Side-chain replacements in a minibinder against a Paramecium leucine-rich repeat protein

The starting design is a helical minibinder of 82 residues, modelled with its fourth helix lying against loops of a leucine-rich repeat protein from Paramecium.

Target sequence: MLILVGKKLKDLSEFTQAQNNEIKHLDVSNNLLKSGKEFAYFQNLETLIIDNNYYFNLYDFPQLPQLVTLSANKNNFNNLEIFIEDCKSKFPKLTHLSLIKNPICPMFIGEEEYQTYRSTLIKQLRNLKNIDGTPVNPKEVDPNYFKQQQIQEYQQQQLNNHNEVKGTIEFNQKYQKPNPQTIKKRSEGNRFVKNNQL

Starting binder: MSVREFLSAFGVKYSENPTPEERRLYEDIARVAEMIADGASSEEVIEFVLSKGNPKLHRATMRYLYYNGQSTMLFKLIDRLS

Structure prediction before any mutation:
């Protein structure tokens, strides 16, 4: 295990004077790195943590045939399809991937956008078992998973439209009256649950 | 603020006819907002969110913390999920 966290590194030249085949776990988080060329001196990596650096792509990353875990949060990866193609060719054993706070990860856009991104990764990188800290559900690997979800959502909408849902009005009343600032000033627990007035 | 506007602060669409799963999500979101408004600690909020085991709640909470400038709580939650 080699830990080089928060050292203001711009490159790894100080640590790549010889081949580091004994190193299986490398953490270079919180540095100023933007090139992956020097990972070629770590051919037996199983875990690579590059969080909070300045990576834009995997173009100069070597093949890491033993890599199981790539944590790449807080970088600048900006092309999902190219990223996926490089993962296929360079990281054939990859099962754990994290891309939170990268342009290609829409986690902070919305849930629908996130699910599209997630499904793209699952379809293209079929060995993934964990994405962004969430285990891949076995049903998500099913080729018909999204078709089944669309059918279920459609069927539920047909049932809801037919039967009408009476609880929606009470839910709306609970949350429409309290102003967020008013909630903060009151500092009372369960206010949303117990407040039945506008 | 409408329920729709409230949920949009979490990046969650409001359904007029929510499934039981959606209803549970909306209730848990409301509880998170209440805890934050009442000054609950980062640890209290994070333990509540994680105790639910719902990835949609985890992501919704991260969006809310991000949009409201709650950087310390946000990074603590991300660390617990990583």
């Amino acid at each position: 295990m080699l830990i080089l966290v928060g050292k203001k590194l711009k490159d790894l030249s100080e640590f790549t004077q010889a081949q580091n085949n004994e190193i299986k776990h490398l953490d270079v988080s919180n540095n100023l790195l933007k090139s992956g060329k020097e990972f070629a001196y770590f051919q037996n990596l199983e875990t690579l943590i590059i969080d909070n650096n300045y990576y834009f792509n995997l173009y100069d990353f070597p093949q890491l045939p033993q890599l199981v875990t790539l944590s790449a949060n807080k970088n600048n990866f900006n092309n999902l399809e190219i990223f996926i193609e490089d993962c296929k060719s360079k990281f054939p054993k990859l099962t754990h991937l994290s891309l939170i706070k990268n342009p290609i990860c829409p986690m902070f856009i919305g849930e629908e956008e996130y699910q599209t991104y997630r499904s793209t990764l699952i379809k293209q990188l079929r060995n993934l078992k964990n994405i962004d800290g969430t285990p891949v559900n076995p049903k998500e690997v099913d080729p018909n998973y999204f078709k089944q979800q669309q059918i279920q959502e459609y069927q539920q909408q047909q049932l809801n439209n037919h039967n009408e849902v009476k609880g929606t009005i009470e839910f709306n009343q609970k949350y429409q009256k309290p102003n967020p600032q008013t909630i903060k000033k009151r500092s009372e627990g369960n206010r949303f649950v117990k407040n039945n007035q506008l | 603020m409408s329920v729709r506007e409230f949920l949009s602060a979490f990046g969650v669409k409001y359904s007029e006819n929510p499934t039981p799963e959606e209803r549970r999500l909306y209730e848990d979101i409301a509880r998170v907002a209440e805890m934050i408004a009442d000054g609950a600690s980062s640890e209290e909020v994070i333990e509540f969110v994680l105790s639910k085991g719902n990835p949609k709640l985890h992501r919704a909470t991260m969006r809310y913390l991000y949009y409201n400038g709650q950087s310390t709580m946000l990074f603590k939650l991300i660390d617990r999920l990583s």

Nothing here is measured: structures and binding outcomes alike are computed predictions.

On binder helix 4, Arg59 and Arg63 form salt bridges with target Glu111, while Met62, Tyr66 and Tyr67 cover target Met107 and Phe108. Binder Phe75 and Ile78 rest on target Lys74 and Ile100. Elsewhere, binder Val3 meets target Phe171 and Tyr175, and binder Lys13 pairs with target Glu112. Each step alters the running best, initially this design.

If p.Val3Lys and p.Lys13Arg are introduced into the binder, predicted binding stays about the same. Arg13 preserves the salt bridge to target Glu112, but Lys3 gives up valine's aromatic contacts. The binder shifts and its Gly11 gains a backbone hydrogen bond to target Glu111, which may offset the loss. Neither replacement is kept.

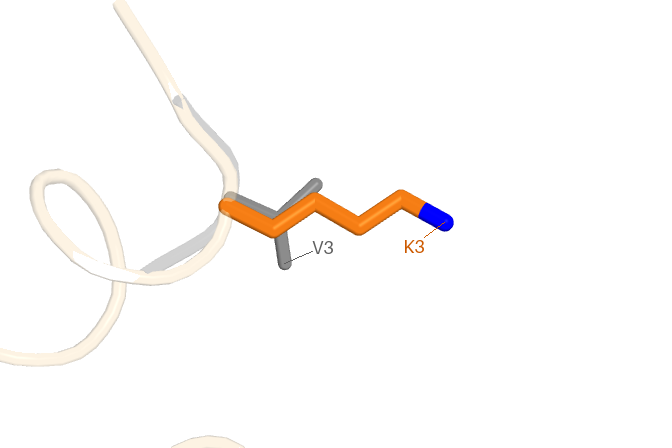
Close-up of p.Val3Lys, with the old side chain gray and the new one orange; target residues, blue elsewhere, are too distant to appear. Throughout, dashed lines are the polar contacts of just the one model drawn; the text follows the consensus of the predictions, so the two can differ.

The p.Arg63Lys variant, built from the running best, is predicted to be the weaker binder. Arginine hydrogen-bonds to the target's Met107 backbone and lies against Phe108 and Gly110, besides pairing with Glu111. With lysine the binder cannot be placed reliably, suggesting that charge alone does not substitute for the broad guanidinium group.

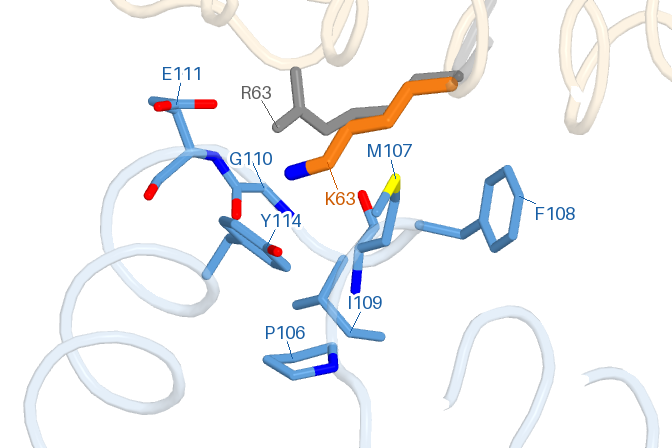
p.Arg63Lys beside target Met107, Phe108, Gly110 and Glu111.

In silico, the p.Val3Leu variant's affinity improves over the running best. Leucine leaves target Phe171 and Tyr175 and only grazes Thr168 and Asn172. The gain may come from the accompanying shift, in which binder Asp79 forms a salt bridge with target Lys74 and binder Ser82 hydrogen-bonds to target Asn73. This becomes the running best.

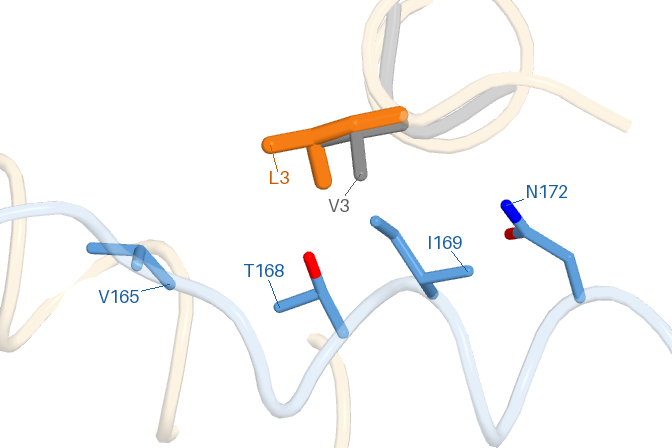
p.Val3Leu with target Val165, Thr168, Ile169 and Asn172.

Next to the running best, the variant with p.Glu34Lys and p.Lys76Asp is predicted to bind far worse. Neither original residue, in helices 2 and 5, holds a lasting target contact, yet the variant has no dependable placement. Direct contacts do not explain this; the charge reversals might disturb the binder itself.

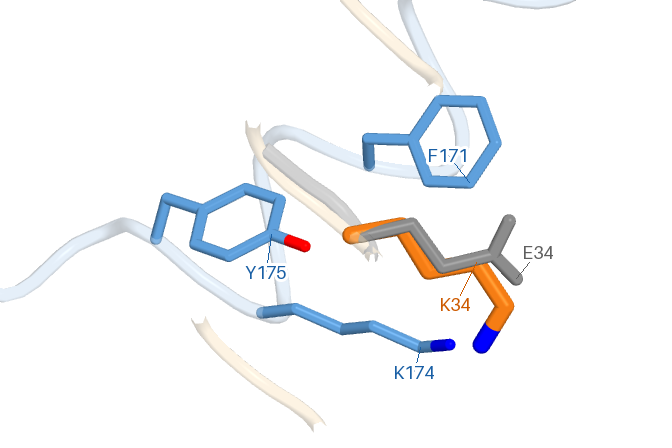
p.Glu34Lys with target Phe171, Lys174 and Tyr175.

Combining p.Ala30Lys and p.Arg31Lys in helix 2 produces computed binding roughly equivalent to the running best. Lys30 gains a backbone hydrogen bond with target Tyr175, where alanine had no settled contact, and position 31 stays uninvolved. The new bond apparently adds little, and the pair is dropped.

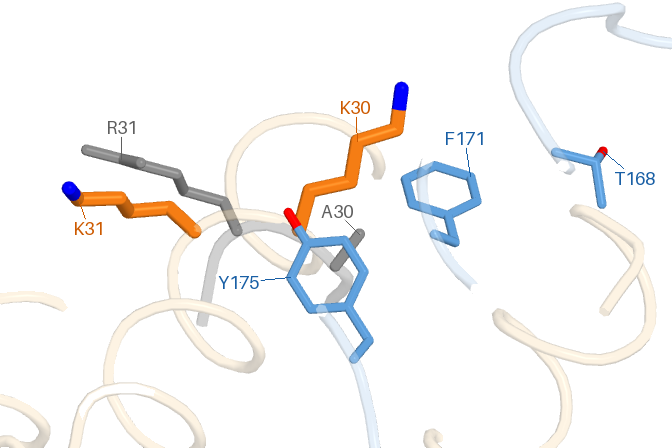
p.Ala30Lys and p.Arg31Lys with target Thr168, Phe171 and Tyr175.

If p.Phe6Ile and p.Ser15Tyr are introduced, binding is expected to improve. Position 6 in helix 1 loses a faint contact with target Tyr175, while loop residue Tyr15 lies against target Asn160, which serine did not engage. The ring's reach is a plausible cause, though this step does not separate the replacements. Both are carried forward.

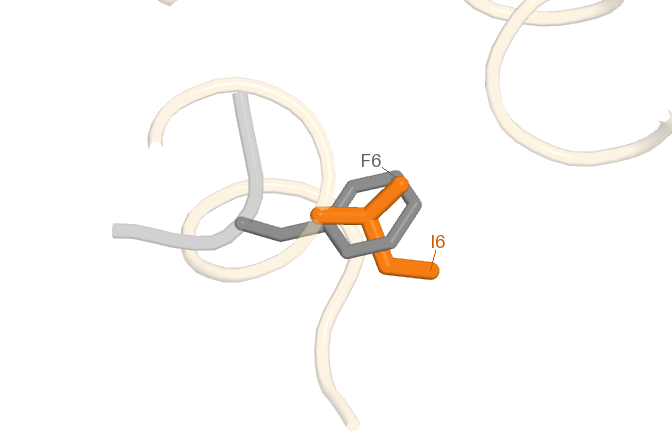
p.Phe6Ile, with no target residue near enough to show.

Built from the running best, the variant with p.Gly39Asp and p.Ser82Glu is a much weaker binder in the prediction, with no trustworthy pose. Gly39 had skimmed target Ser187, and Ser82 had hydrogen-bonded to target Asn73. A long acidic side chain may fit poorly at the binder's terminus, but either replacement could be responsible.

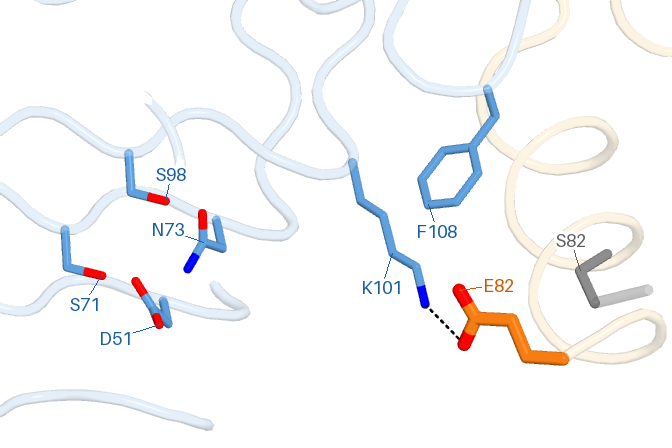
p.Ser82Glu among target Asp51, Asn73, Ser98 and Lys101.

With p.Tyr67Lys and p.Gln70Glu, computed affinity declines sharply relative to the running best, and the placement becomes uncertain. Tyr67 had both leaned on target Phe108 and hydrogen-bonded to its backbone, whereas Gln70 had no regular partner. Losing the tyrosine is the likelier cause, since lysine offers neither its ring nor its hydroxyl.

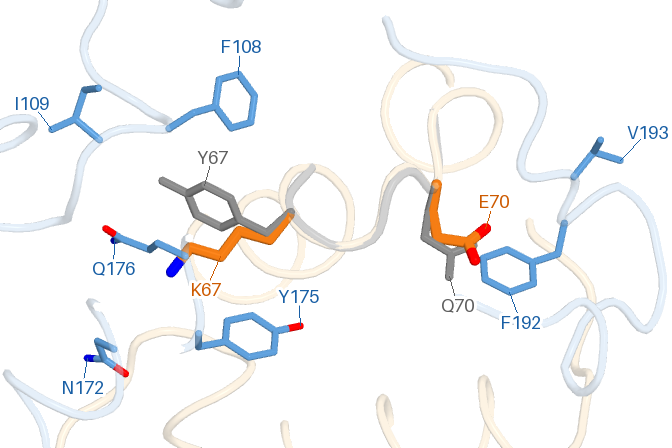
p.Tyr67Lys and p.Gln70Glu with target residues including Phe108, Ile109 and Tyr175.

Next to the running best, the p.Gly39Glu variant is modelled to bind about equally well and is not kept. The binder loop loses only its glancing contact with target Ser187. Tolerance of an acid here points toward p.Ser82Glu as the earlier problem, although aspartate and glutamate need not behave alike.

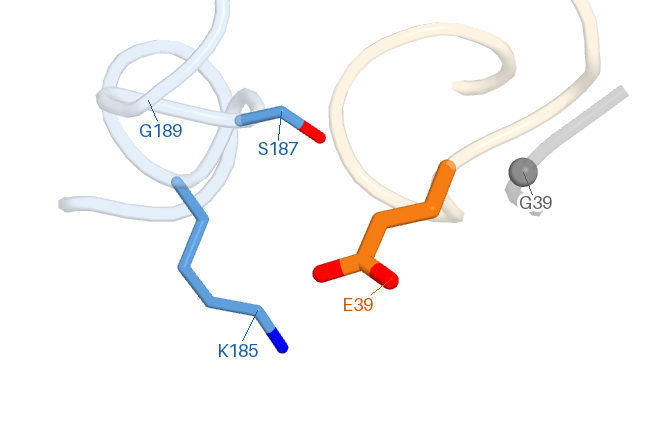
p.Gly39Glu with target Lys185, Ser187 and Gly189.

Together, p.Lys13Val and p.Tyr64Gln produce far looser predicted binding than the running best. By now binder Lys13 only brushes target Gln157, and Tyr64 in helix 4 has no persistent target contact. These contacts do not explain why the variant lacks a reliable pose.

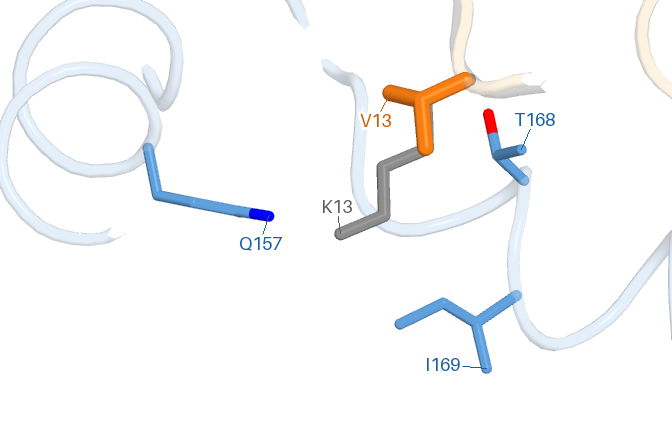
p.Lys13Val with target Gln157, Thr168 and Ile169.

If p.Ala9Ile and p.Gln70Met are introduced, binding is predicted to weaken. Neither the helix 1 site nor the loop site engages the target before or after. The binder moves and its Tyr15 even gains contact with target Gln157, so the cause is unclear.

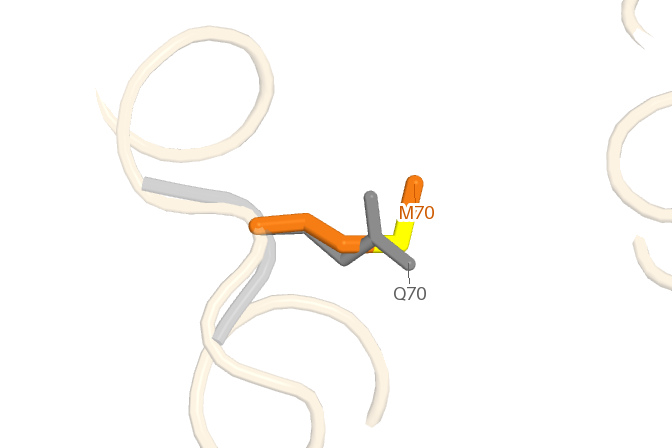
p.Gln70Met, with no target residue within drawing distance.

The variant carrying p.Lys13Ala and p.Ile78Val is, by prediction, much weaker than the running best. Ala13 loses the light touch on target Gln157, while Val78 in helix 5 still meets target Ile100 despite being a carbon smaller. Thinner packing could matter, but Lys13 was also removed in an earlier large setback, so neither can be singled out.

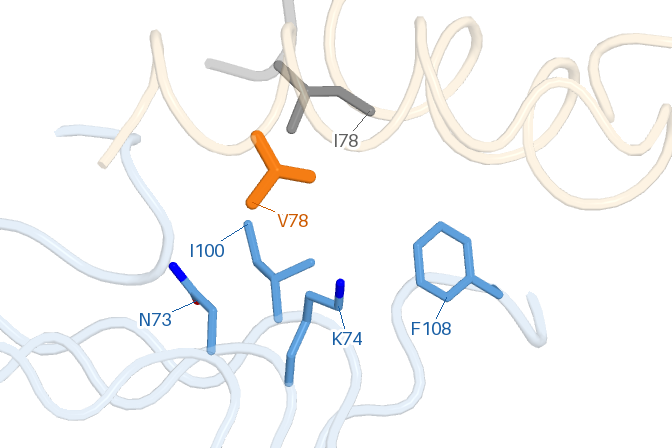
p.Ile78Val with target Asn73, Lys74, Ile100 and Phe108.

With p.Glu16Leu and p.Gln70Leu, computed affinity improves over the running best. In the binder loop, Glu16 hardly reached target Asn163, whereas leucine settles against Asn163 and Val165. Position 70 remains without a partner. Nonpolar packing at position 16 is the visible candidate, though it is not isolated. Both replacements are kept.

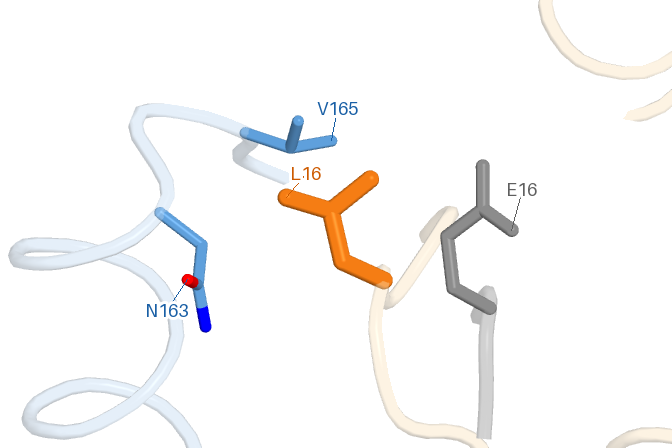
p.Glu16Leu beside target Asn163 and Val165.

Next to the running best, the p.Lys76Gln variant is expected to bind about as well. Neither side chain engages the target from this helix 5 site, so its positive charge seems dispensable. Binder Leu16 slips off target Val165 at no evident cost, and the running best is unchanged.

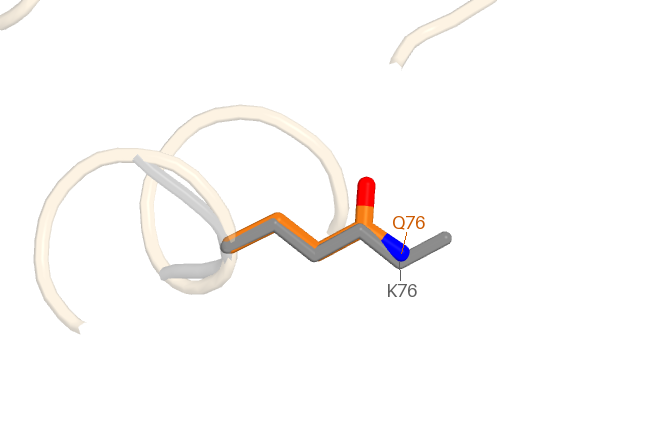
p.Lys76Gln, with no target residue close enough to appear.

Introducing p.Glu43Met and p.Ser82Thr produces much tighter predicted binding than the running best. Ser82 had come to touch target Asn73, Ser98 and Gly133 only lightly. Thr82 hydrogen-bonds to target Asn73 and sits against Ser98 and Asp132, while binder Leu81 gains contact with target Gly133. Threonine keeps the hydroxyl and adds a methyl group, which may seat the terminus more snugly. Position 43 in helix 3 has no stable target contact either way, but could contribute indirectly. Both are carried forward.

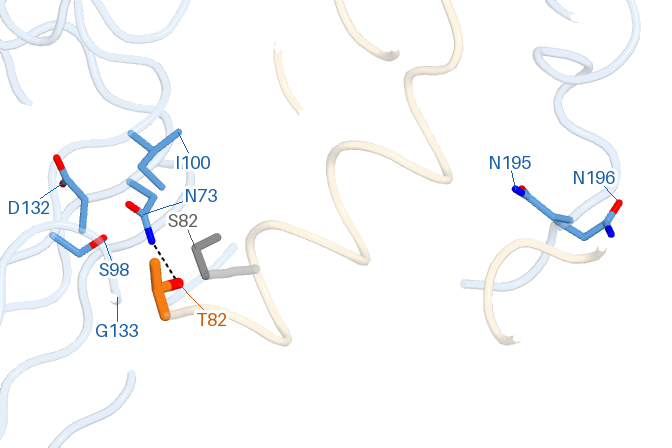
p.Ser82Thr among target Asn73, Ser98, Asp132 and Gly133.

If p.Tyr66Trp and p.Gly69Gln are introduced, modelled binding weakens greatly. Trp66 retains target Phe108 and adds Lys101, but the pose moves and binder Arg63 loses target Gly110. Position 69 stays out of contact. The larger ring may displace helix 4, or the following loop may need glycine's flexibility.

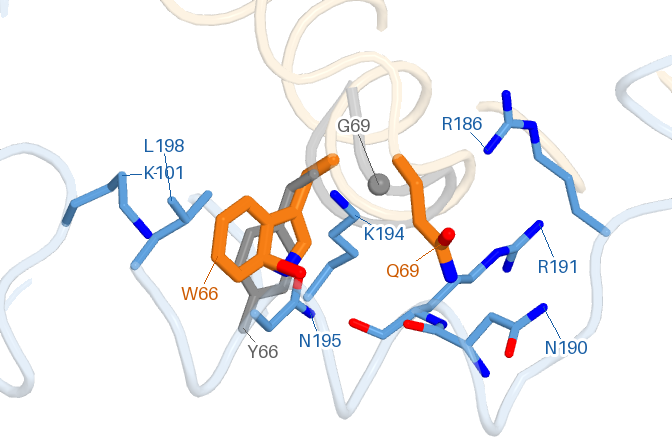
p.Tyr66Trp and p.Gly69Gln with target residues including Lys101, Arg191 and Asn195.

Built from the running best, the variant with p.Arg63Gly and p.Tyr64Leu is predicted to be far weaker and cannot be positioned with confidence. Glycine removes the side chain that engaged target Met107, Phe108, Gly110 and Glu111, and tends to destabilize helices. Binder Tyr64 only skirted target Ile183, though its replacement may also matter.

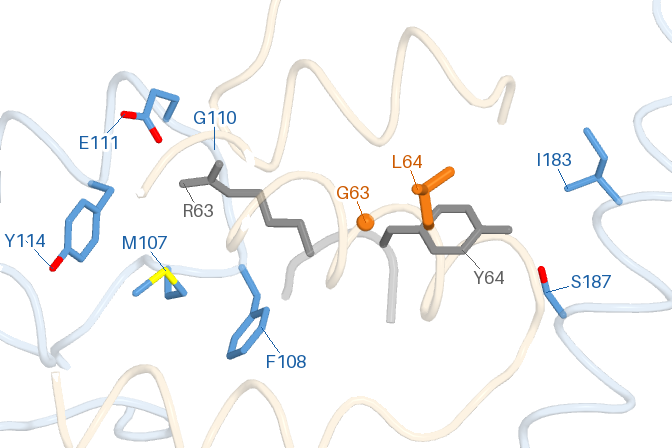
p.Arg63Gly and p.Tyr64Leu with target Met107, Phe108, Glu111 and Ile183.

In silico, the p.Leu70Asp variant's affinity is on par with the running best, so leucine stays. Neither residue holds on to the target. Such tolerance suggests that the earlier paired steps involving position 70 owed more to their other replacements.

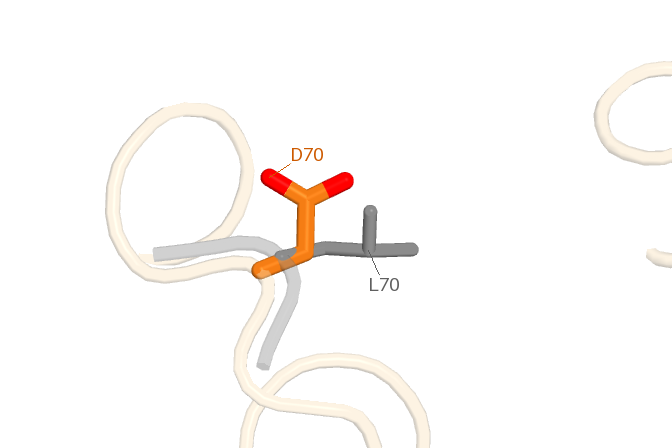
p.Leu70Asp, with no target residue nearby to draw.

The best design overall carries p.Val3Leu, p.Phe6Ile, p.Ser15Tyr, p.Glu16Leu, p.Glu43Met, p.Gln70Leu and p.Ser82Thr. It is predicted to bind far better than the start, with a confidently modelled interface.

Final binder: MSLREILSAFGVKYYLNPTPEERRLYEDIARVAEMIADGASSMEVIEFVLSKGNPKLHRATMRYLYYNGLSTMLFKLIDRLT

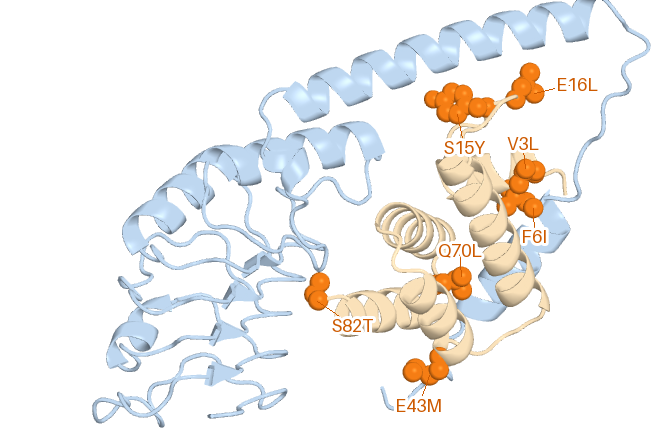
The whole final complex, with the target pale blue, the binder pale orange and side chains differing from the start as orange spheres.

The predictions favor a binder anchored by helix 4 on the target stretch from Met107 to Glu111. That means arginine at binder position 63, with Arg59 sharing target Glu111, Met62 providing nonpolar packing, and tyrosines at 66 and 67 meeting target Phe108. Toward the binder's C terminus, the favored arrangement has Ile78 on target Ile100, Asp79 paired with target Lys74, and a small hydroxyl-bearing residue at 82, threonine in the best design, bonded to target Asn73. In the binder's first long loop, it has an aromatic at 15 and a nonpolar residue at 16 along the target helix spanning Gln156 to Glu164, plus Lys13, which ends up bridging target Glu112 and Glu153.

The predictions disfavor replacing binder Arg63, even with lysine. On evidence from paired replacements only, they also argue against removing Lys13, Tyr64 or Tyr67, enlarging Ala9, Tyr66 or Gly69, shortening Ile78, putting glutamate at 82, and reversing the charges at 34 and 76 together.